# Mutating a minibinder against a bacterial SMI1/KNR4 family protein

The target was a bacterial SMI1/KNR4 family protein.

Target sequence: MIPYGLSPDQFCQRYRRHLQRTTPTTIDKFRTLLARALPDEPLTGEVQLFLGEDGLDVPEAWLYLSGENNKVDASDPTLFAGKAMDLQLGLQSIPEFDLAYFEGDFGGVTLMANTLKSWLAECWWKAGGWSWPVALTLAVHDGFDDGERIALTETA

Starting binder: SSLPEKEKELRKKLRKLKKELSDKGISIEVIMDDDEKGLVSALVYVDTSLSRVSIVEEIVNEIFAEDYNITIEAKPDSAIVFVKEKEQ

Predicted starting complex, target first:
């Protein structure tokens, strides 16, 4: 239990420290994704973070990818095929913060959502993702965050 | 219901499937899609042996059978599960 009394900045720093325990694993998974073969066509996409009904679930990241020839193909696991792929990042559950951070006016859900988004973008860039030939953005789904999309790639 | 709501419901069930299979040491990879009618579907690649496919079938049916049509193709070291929203 992390007791109530942290400032917003201290709360975000505590959560970022928690996330950083999985930074190496997340970077490695992004490197594996970046090595997958892509369709030979212009591609756009978005990584969407899903935080659950109240924004407090174990976060999940899904890659949404658009292209004219992007089709479901169950027989070829080396190609992205279909509308959306669960990235299987294995992101951590939230720390055991006092519920007061998430009730009332502290805004803990939004603070965590923004922190997670920023941290994930950093992992993507550290994996070498900026040069990926997909016009790719990162967003939190369902409006728990500040609503800003982060460009993950140069062409975004 | 709208397509975003349908996708949300399917993701919720896929998360439950992932957790239940992971608790049994079974890994999956998931692709979600929709069709022209706005019906959502998912392909689930399951790392499993033939001896364990019945466990996978039981869990998949428990989670999806009420609202989705289910197809399961078993191979020696994997299963491919396809779930597609039932037409109204």
């Amino acid at each position: 239990m992390i007791p109530y009394g942290l400032s917003p900045d201290q709360f975000c720093q505590r959560y970022r420290r928690h996330l950083q325990r999985t930074t190496p694993t997340t970077i490695d998974k992004f490197r594996t994704l970046l090595a997958r073969a892509l369709p030979d066509e212009p591609l756009t996409g978005e990584v969407q973070l899903f935080l659950g009904e109240d924004g407090l679930d174990v976060p999940e990241a899904w890659l949404y990818l658009s292209g004219e020839n992007n089709k479901v193909d169950a027989s070829d696991p080396t190609l992205f095929a279909g509308k959306a792929m669960d990235l299987q990042l294995g992101l951590q559950s939230i720390p055991e913060f006092d519920l007061a951070y998430f009730e009332g006016d502290f805004g803990g859900v939004t603070l965590m959502a923004n922190t997670l988004k920023s941290w994930l973008a950093e992992c993507w860039w550290k994996a070498g993702g900026w040069s990926w030939p997909v016009a790719l953005t990162l967003a939190v789904h369902d409006g728990f965050d500040d609503g800003e999309r982060i460009a993950l790639t140069e062409t975004a | 219901s709208s397509l975003p709501e349908k996708e949300k419901e399917l993701r919720k069930k896929l998360r439950k499937l992932k957790k239940e299979l992971s608790d049994k040491g079974i890994s999956i990879e998931v692709i979600m899609d929709d069709d022209e009618k706005g019906l959502v579907s998912a392909l689930v690649y399951v790392d499993t042996s033939l001896s364990r496919v019945s466990i996978v079938e039981e869990i998949v049916n428990e989670i999806f059978a009420e609202d989705y049509n289910i197809t399961i193709e078993a191979k020696p070291d994997s299963a491919i599960v396809f779930v597609k929203e039932k037409e109204q």

All structures and binding effects described here were inferred by computation, not observed in experiments.

## Design 1: I31R + Y45M

Note on I31R + Y45M: predicted binding went up. On the binder's first strand, Ile31 had rested against target Gly82 and Met85. Arg31 kept the Met85 contact and hydrogen-bonded to the target backbone at Pro77 and Leu79, although it sat near the like-charged target Arg36.

On the second strand, binder Tyr45 had touched target Ala74 and bonded to the Asp73 backbone, whereas Met45 leaned on target Pro77. Binder Arg15 also lost its salt bridge to target Asp57. This design alone could not separate the two mutations, and both entered the baseline.

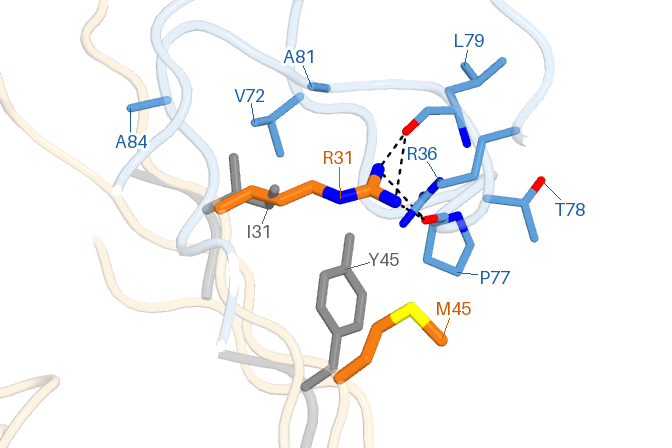
I31R + Y45M, with old side chains in gray, new ones in orange, and target residues including Arg36, Pro77 and Leu79 in blue. Only one of the repeated predictions is pictured each time, with dashes for its possible hydrogen bonds; the text counts only contacts that most of the models share.

## Design 2: E29S

The E29S variant was predicted to bind about as well as the baseline. Binder Glu29, on the first strand, had formed a salt bridge with target Arg36, while serine only grazed target Gln88. Further along, binder Asp33 and Asp34 picked up polar contacts with target Lys71. Either these compensated or the original bridge was worth little. Glu29 stayed.

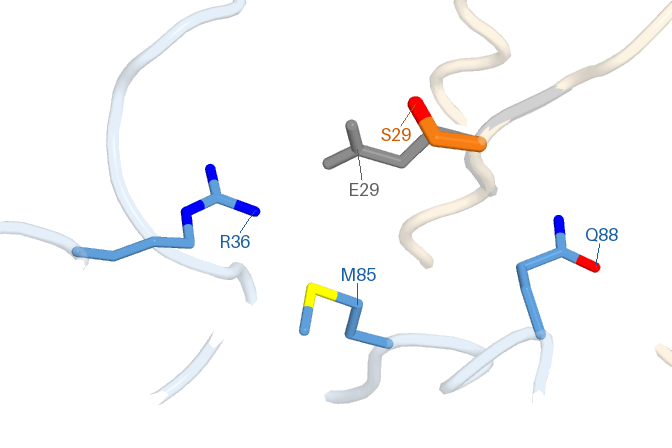
E29S with target Arg36, Met85 and Gln88.

## Design 3: R31I

Applied to the baseline, R31I strongly disfavored modelled binding. Restoring isoleucine preserved the contact with target Met85 but removed the hydrogen bonds to Pro77 and Leu79. A side chain large enough to reach well into that target loop apparently mattered more than any repulsion from target Arg36. The reversion was rejected.

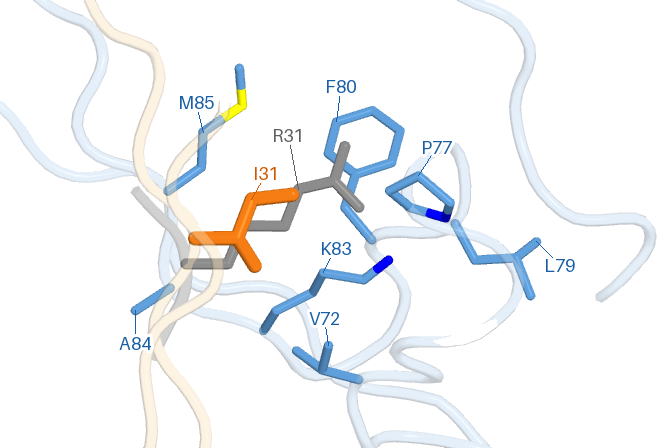
R31I with target Pro77, Leu79, Phe80 and Met85.

## Design 4: M32F + D33M

With M32F + D33M, computed binding fell sharply. On the binder's first strand, Phe32 met target Trp62 and Ala84 just as methionine had, and kept the backbone pairing with Lys83 and Ala84. Binder Met33 still touched target Val72 but lacked aspartate's hydrogen bond to its backbone.

Binder Asp34 also lost its bridge to target Lys83, binder Leu43 left target Val72, and binder Phe82 reached target Ala74. The lost polar contacts or the bulkier ring could have been responsible. Neither mutation was kept.

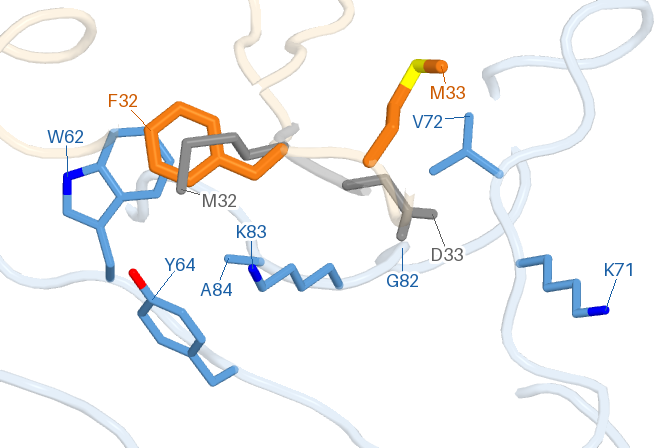
M32F + D33M with target Trp62, Val72, Lys83 and Ala84.

## Design 5: R31T + L43F

The R31T + L43F variant was expected to bind less well than the baseline. Binder Thr31 touched target Ala81 and Met85, bonding to the Ala81 backbone instead of Pro77 and Leu79. On the second strand, binder Leu43 had nestled among target Val72, Ala74 and Pro77, but phenylalanine retained only Ala74. Binder Asp33 lost its hydrogen bond to target Val72 as well. A poorer fit to the target loop seemed likely, though either mutation could have caused it, and both were dropped.

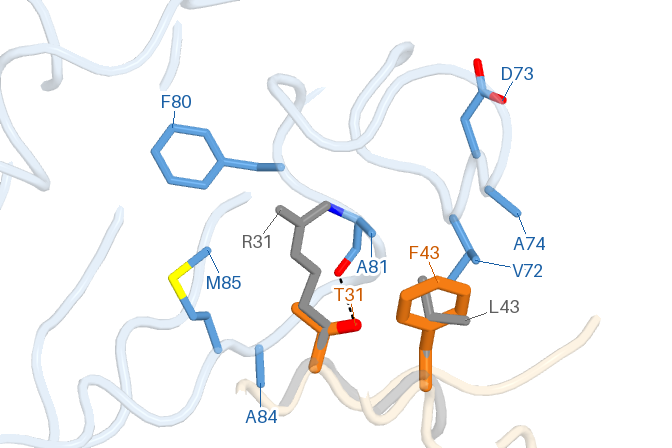
R31T + L43F with target Val72, Ala74, Ala81 and Met85.

## Design 6: D34H

Introducing D34H into the baseline disfavored predicted binding. Binder Asp34, on the first strand, had paired its negative charge with target Lys83. Histidine still lay against that lysine but, being mostly neutral, probably could not replace the salt bridge. Asp34 was retained.

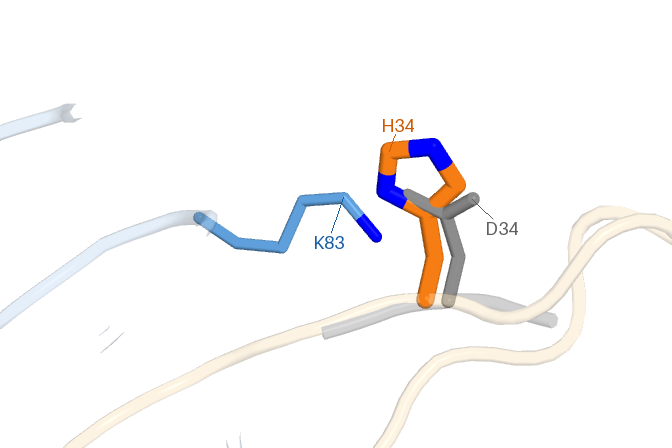
D34H beside target Lys83.

## Design 7: M45Y

Note on M45Y: computed binding stayed about level. Both side chains touched target Pro77, and binder Val30 lost contact with target Trp62 at no evident cost. Together with design 3, this reversion pointed to position 31 as the source of the gain in design 1. Met45 remained in the baseline.

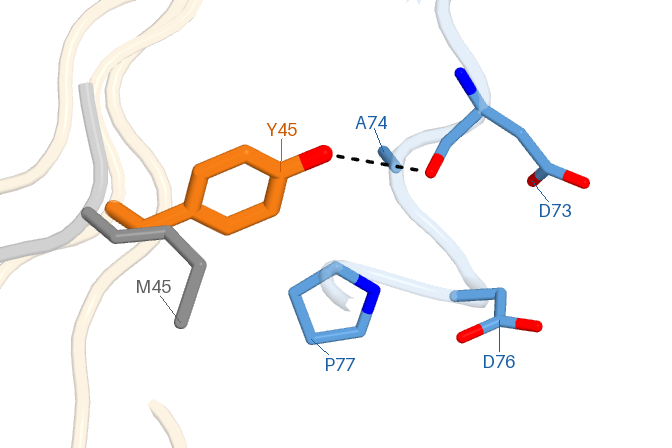
M45Y with target Asp73, Ala74, Asp76 and Pro77.

## Design 8: R11L + R15Y

The R11L + R15Y variant bound far worse than the baseline in the predictions. On the binder's first helix, Arg11 had lain against target Phe50 and Trp62 and hydrogen-bonded to Tyr64, while Arg15 had formed a salt bridge with target Glu60. Leucine and tyrosine both touched Phe50 and Trp62 but made neither polar link.

The binder also shifted. Its Leu3 and Glu7 reached target Tyr64, but it lost the salt bridges from Glu7 to target Lys83 and from Glu29 to target Arg36, plus the bond from Ile28 to target Gln88. One or both arginines may have helped position the helix, and both stayed.

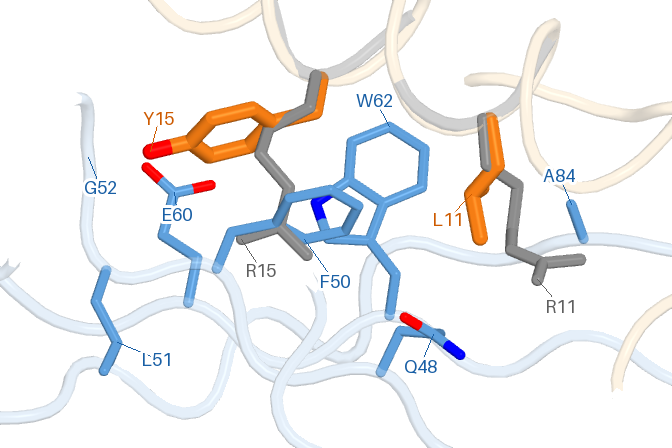
R11L + R15Y, with the old binder laid onto the new pose, near target Gln48, Phe50, Glu60 and Trp62.

## Design 9: V30N

Applied to the baseline, V30N weakened modelled binding. The binder's first strand kept its backbone bond to target Asp86, but the new side chain lay against Asp86 instead of target Trp62. Binder Leu14 gained contact with that tryptophan, and binder Arg31 moved a hydrogen bond from target Pro77 to Ala81. Asparagine is more polar than valine and less suited to a strand, either of which might explain the loss. Val30 was kept.

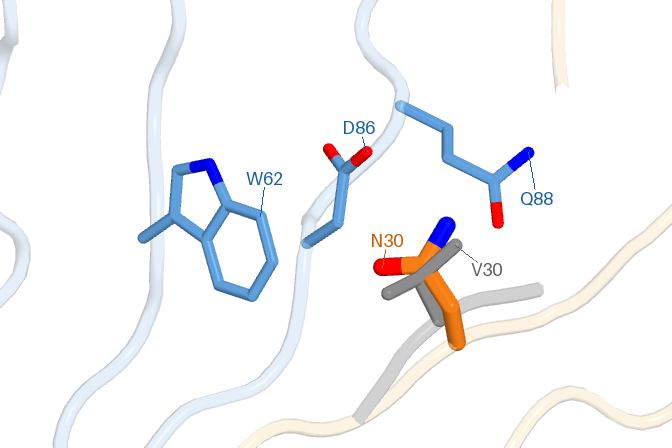
V30N with target Trp62, Asp86 and Gln88.

## Design 10: M45H + E62K

For M45H + E62K, predicted binding went down. Binder His45 found no lasting partner where methionine had touched target Pro77, and binder Val30 slipped off target Trp62. Position 62, on the binder's second helix, had no consistent contact before or after. The lost nonpolar contact was a plausible cause, but reversing a charge can also act at a distance. The baseline was unchanged.

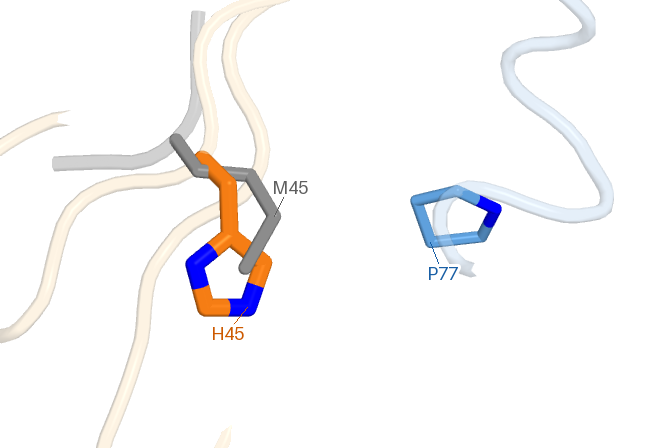
M45H beside target Pro77.

## Design 11: K8R

The K8R variant was predicted to bind better than the baseline. Binder Lys8, on the first helix, had formed a salt bridge with target Glu53, yet arginine showed no stable contact in this model. The only addition was between binder Arg31 and target Ala81, so the contacts did not explain the improvement. K8R joined the baseline.

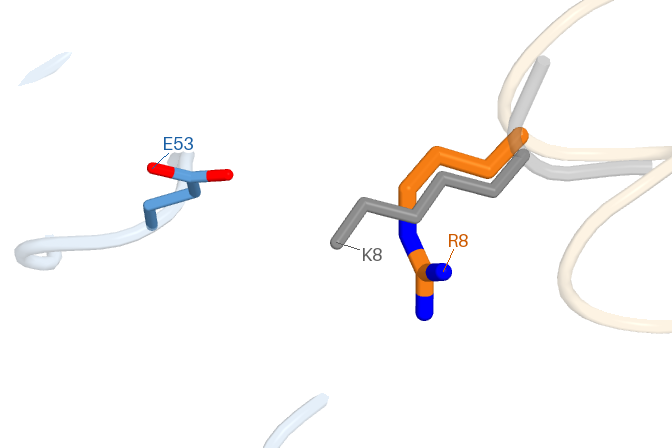
K8R with target Glu53.

## Design 12: L43D

Added to the new baseline, L43D heavily disfavored computed binding. Binder Leu43 had covered the nonpolar patch of target Val72, Ala74 and Pro77. With aspartate, the binder could not be placed reliably, so there were no new contacts to interpret. Burying a charge against that patch would presumably be costly. Leu43 stayed.

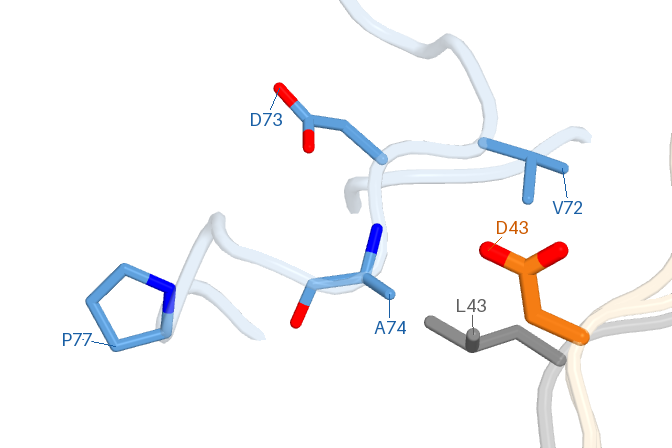
L43D with target Val72, Asp73, Ala74 and Pro77.

## Design 13: D34E

Note on D34E: modelled binding declined. In this baseline, binder Asp34 had a salt bridge with target Lys83 and a backbone hydrogen bond to target Lys71. Glutamate merely brushed Lys83. Since the charge was the same, the extra methylene probably spoiled the geometry, and the mutation was discarded.

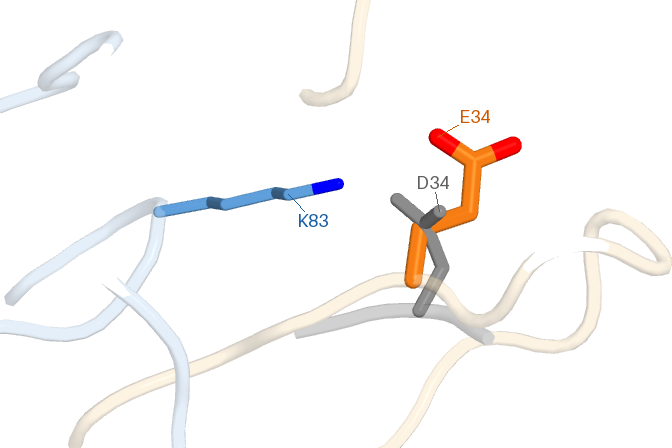
D34E beside target Lys83.

## Design 14: D33E

The D33E variant was expected to bind much worse than the baseline. Binder Asp33 had fitted among target Lys71, Val72 and Lys83, forming a salt bridge with Lys71. Glutamate kept only the interactions with Val72, including the hydrogen bond, and binder Arg15 sat less snugly against target Glu60. This site also seemed sized for the shorter acid, so Asp33 remained.

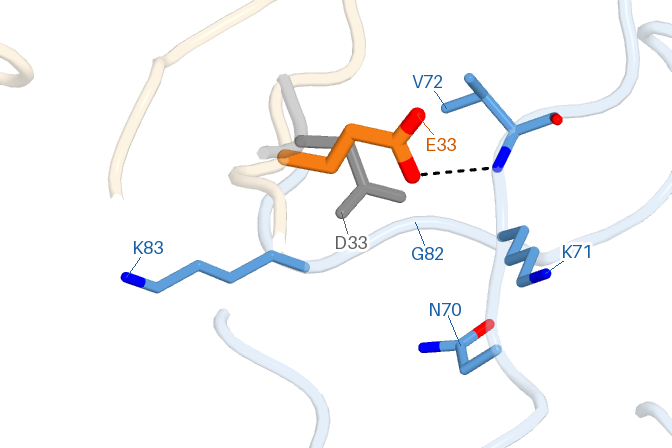
D33E with target Lys71, Val72, Gly82 and Lys83.

## Design 15: R31F

Applied to the baseline, R31F strongly favored predicted binding. Binder Phe31 gave up arginine's hydrogen bonds to target Pro77 and Leu79 and settled against Phe80, Ala81 and Met85. The ring probably offered enough reach along with a better match to this nonpolar surface, and it removed the positive charge near target Arg36.

Binder Lys18 also gained contact with target Gln88. The improvement came despite the loss of hydrogen bonds from binder Arg11 to target Tyr64 and from binder Asp33 to target Val72, and of binder Met32's side-chain contact with target Ala84. R31F was kept.

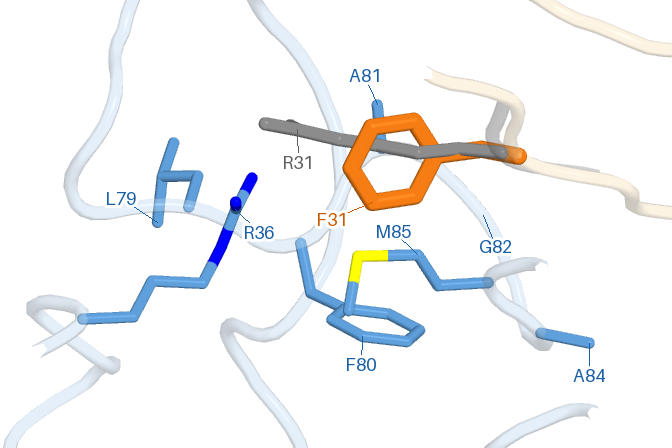
R31F with target Arg36, Phe80, Ala81 and Met85.

## The final design: K8R + I31F + Y45M

Design 15 was the best overall. It was predicted to bind far better than the starting binder, with a confidently modelled interface in which binder Arg8 did form a salt bridge with target Glu53.

Final binder: SSLPEKERELRKKLRKLKKELSDKGISIEVFMDDDEKGLVSALVMVDTSLSRVSIVEEIVNEIFAEDYNITIEAKPDSAIVFVKEKEQ

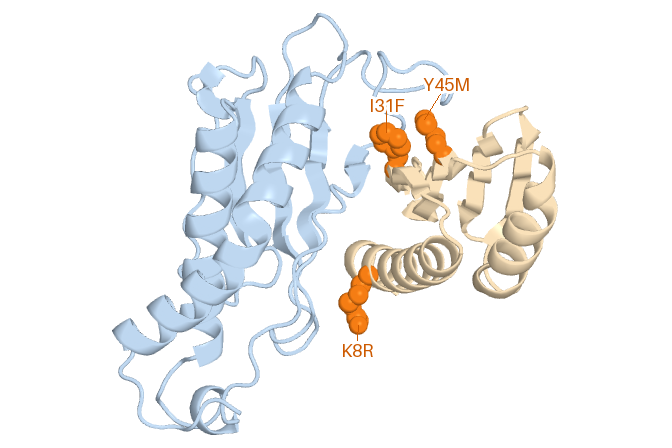
The whole final complex, with the target in pale blue, the binder in pale orange, and side chains that differ from the start as orange spheres.

## What this target wanted from a binder

The predictions favored a binder strand whose backbone paired, through Val30 and Met32, with target Lys83, Ala84 and Asp86. The clearest gains came at binder position 31, where phenylalanine beat arginine and arginine beat isoleucine, suggesting a large, preferably aromatic side chain facing target Phe80, Ala81 and Met85.

They also favored the binder's short acids, Asp33 and Asp34, opposite target Lys71 and Lys83, nonpolar Val30 beside target Trp62, and Leu43 against the target loop around Ala74. On the binder helix, arginine was preferred at position 8, and the Arg11 and Arg15 pair suited target Phe50, Trp62 and Glu60. Binder position 29 tolerated glutamate or serine, and position 45 methionine or tyrosine.

The predictions argued against lengthening either aspartate, or placing histidine at binder position 34, asparagine at 30 or aspartate at 43. They also disfavored R11L + R15Y, M32F + D33M, R31T + L43F and M45H + E62K, although those mutations were only assessed in pairs.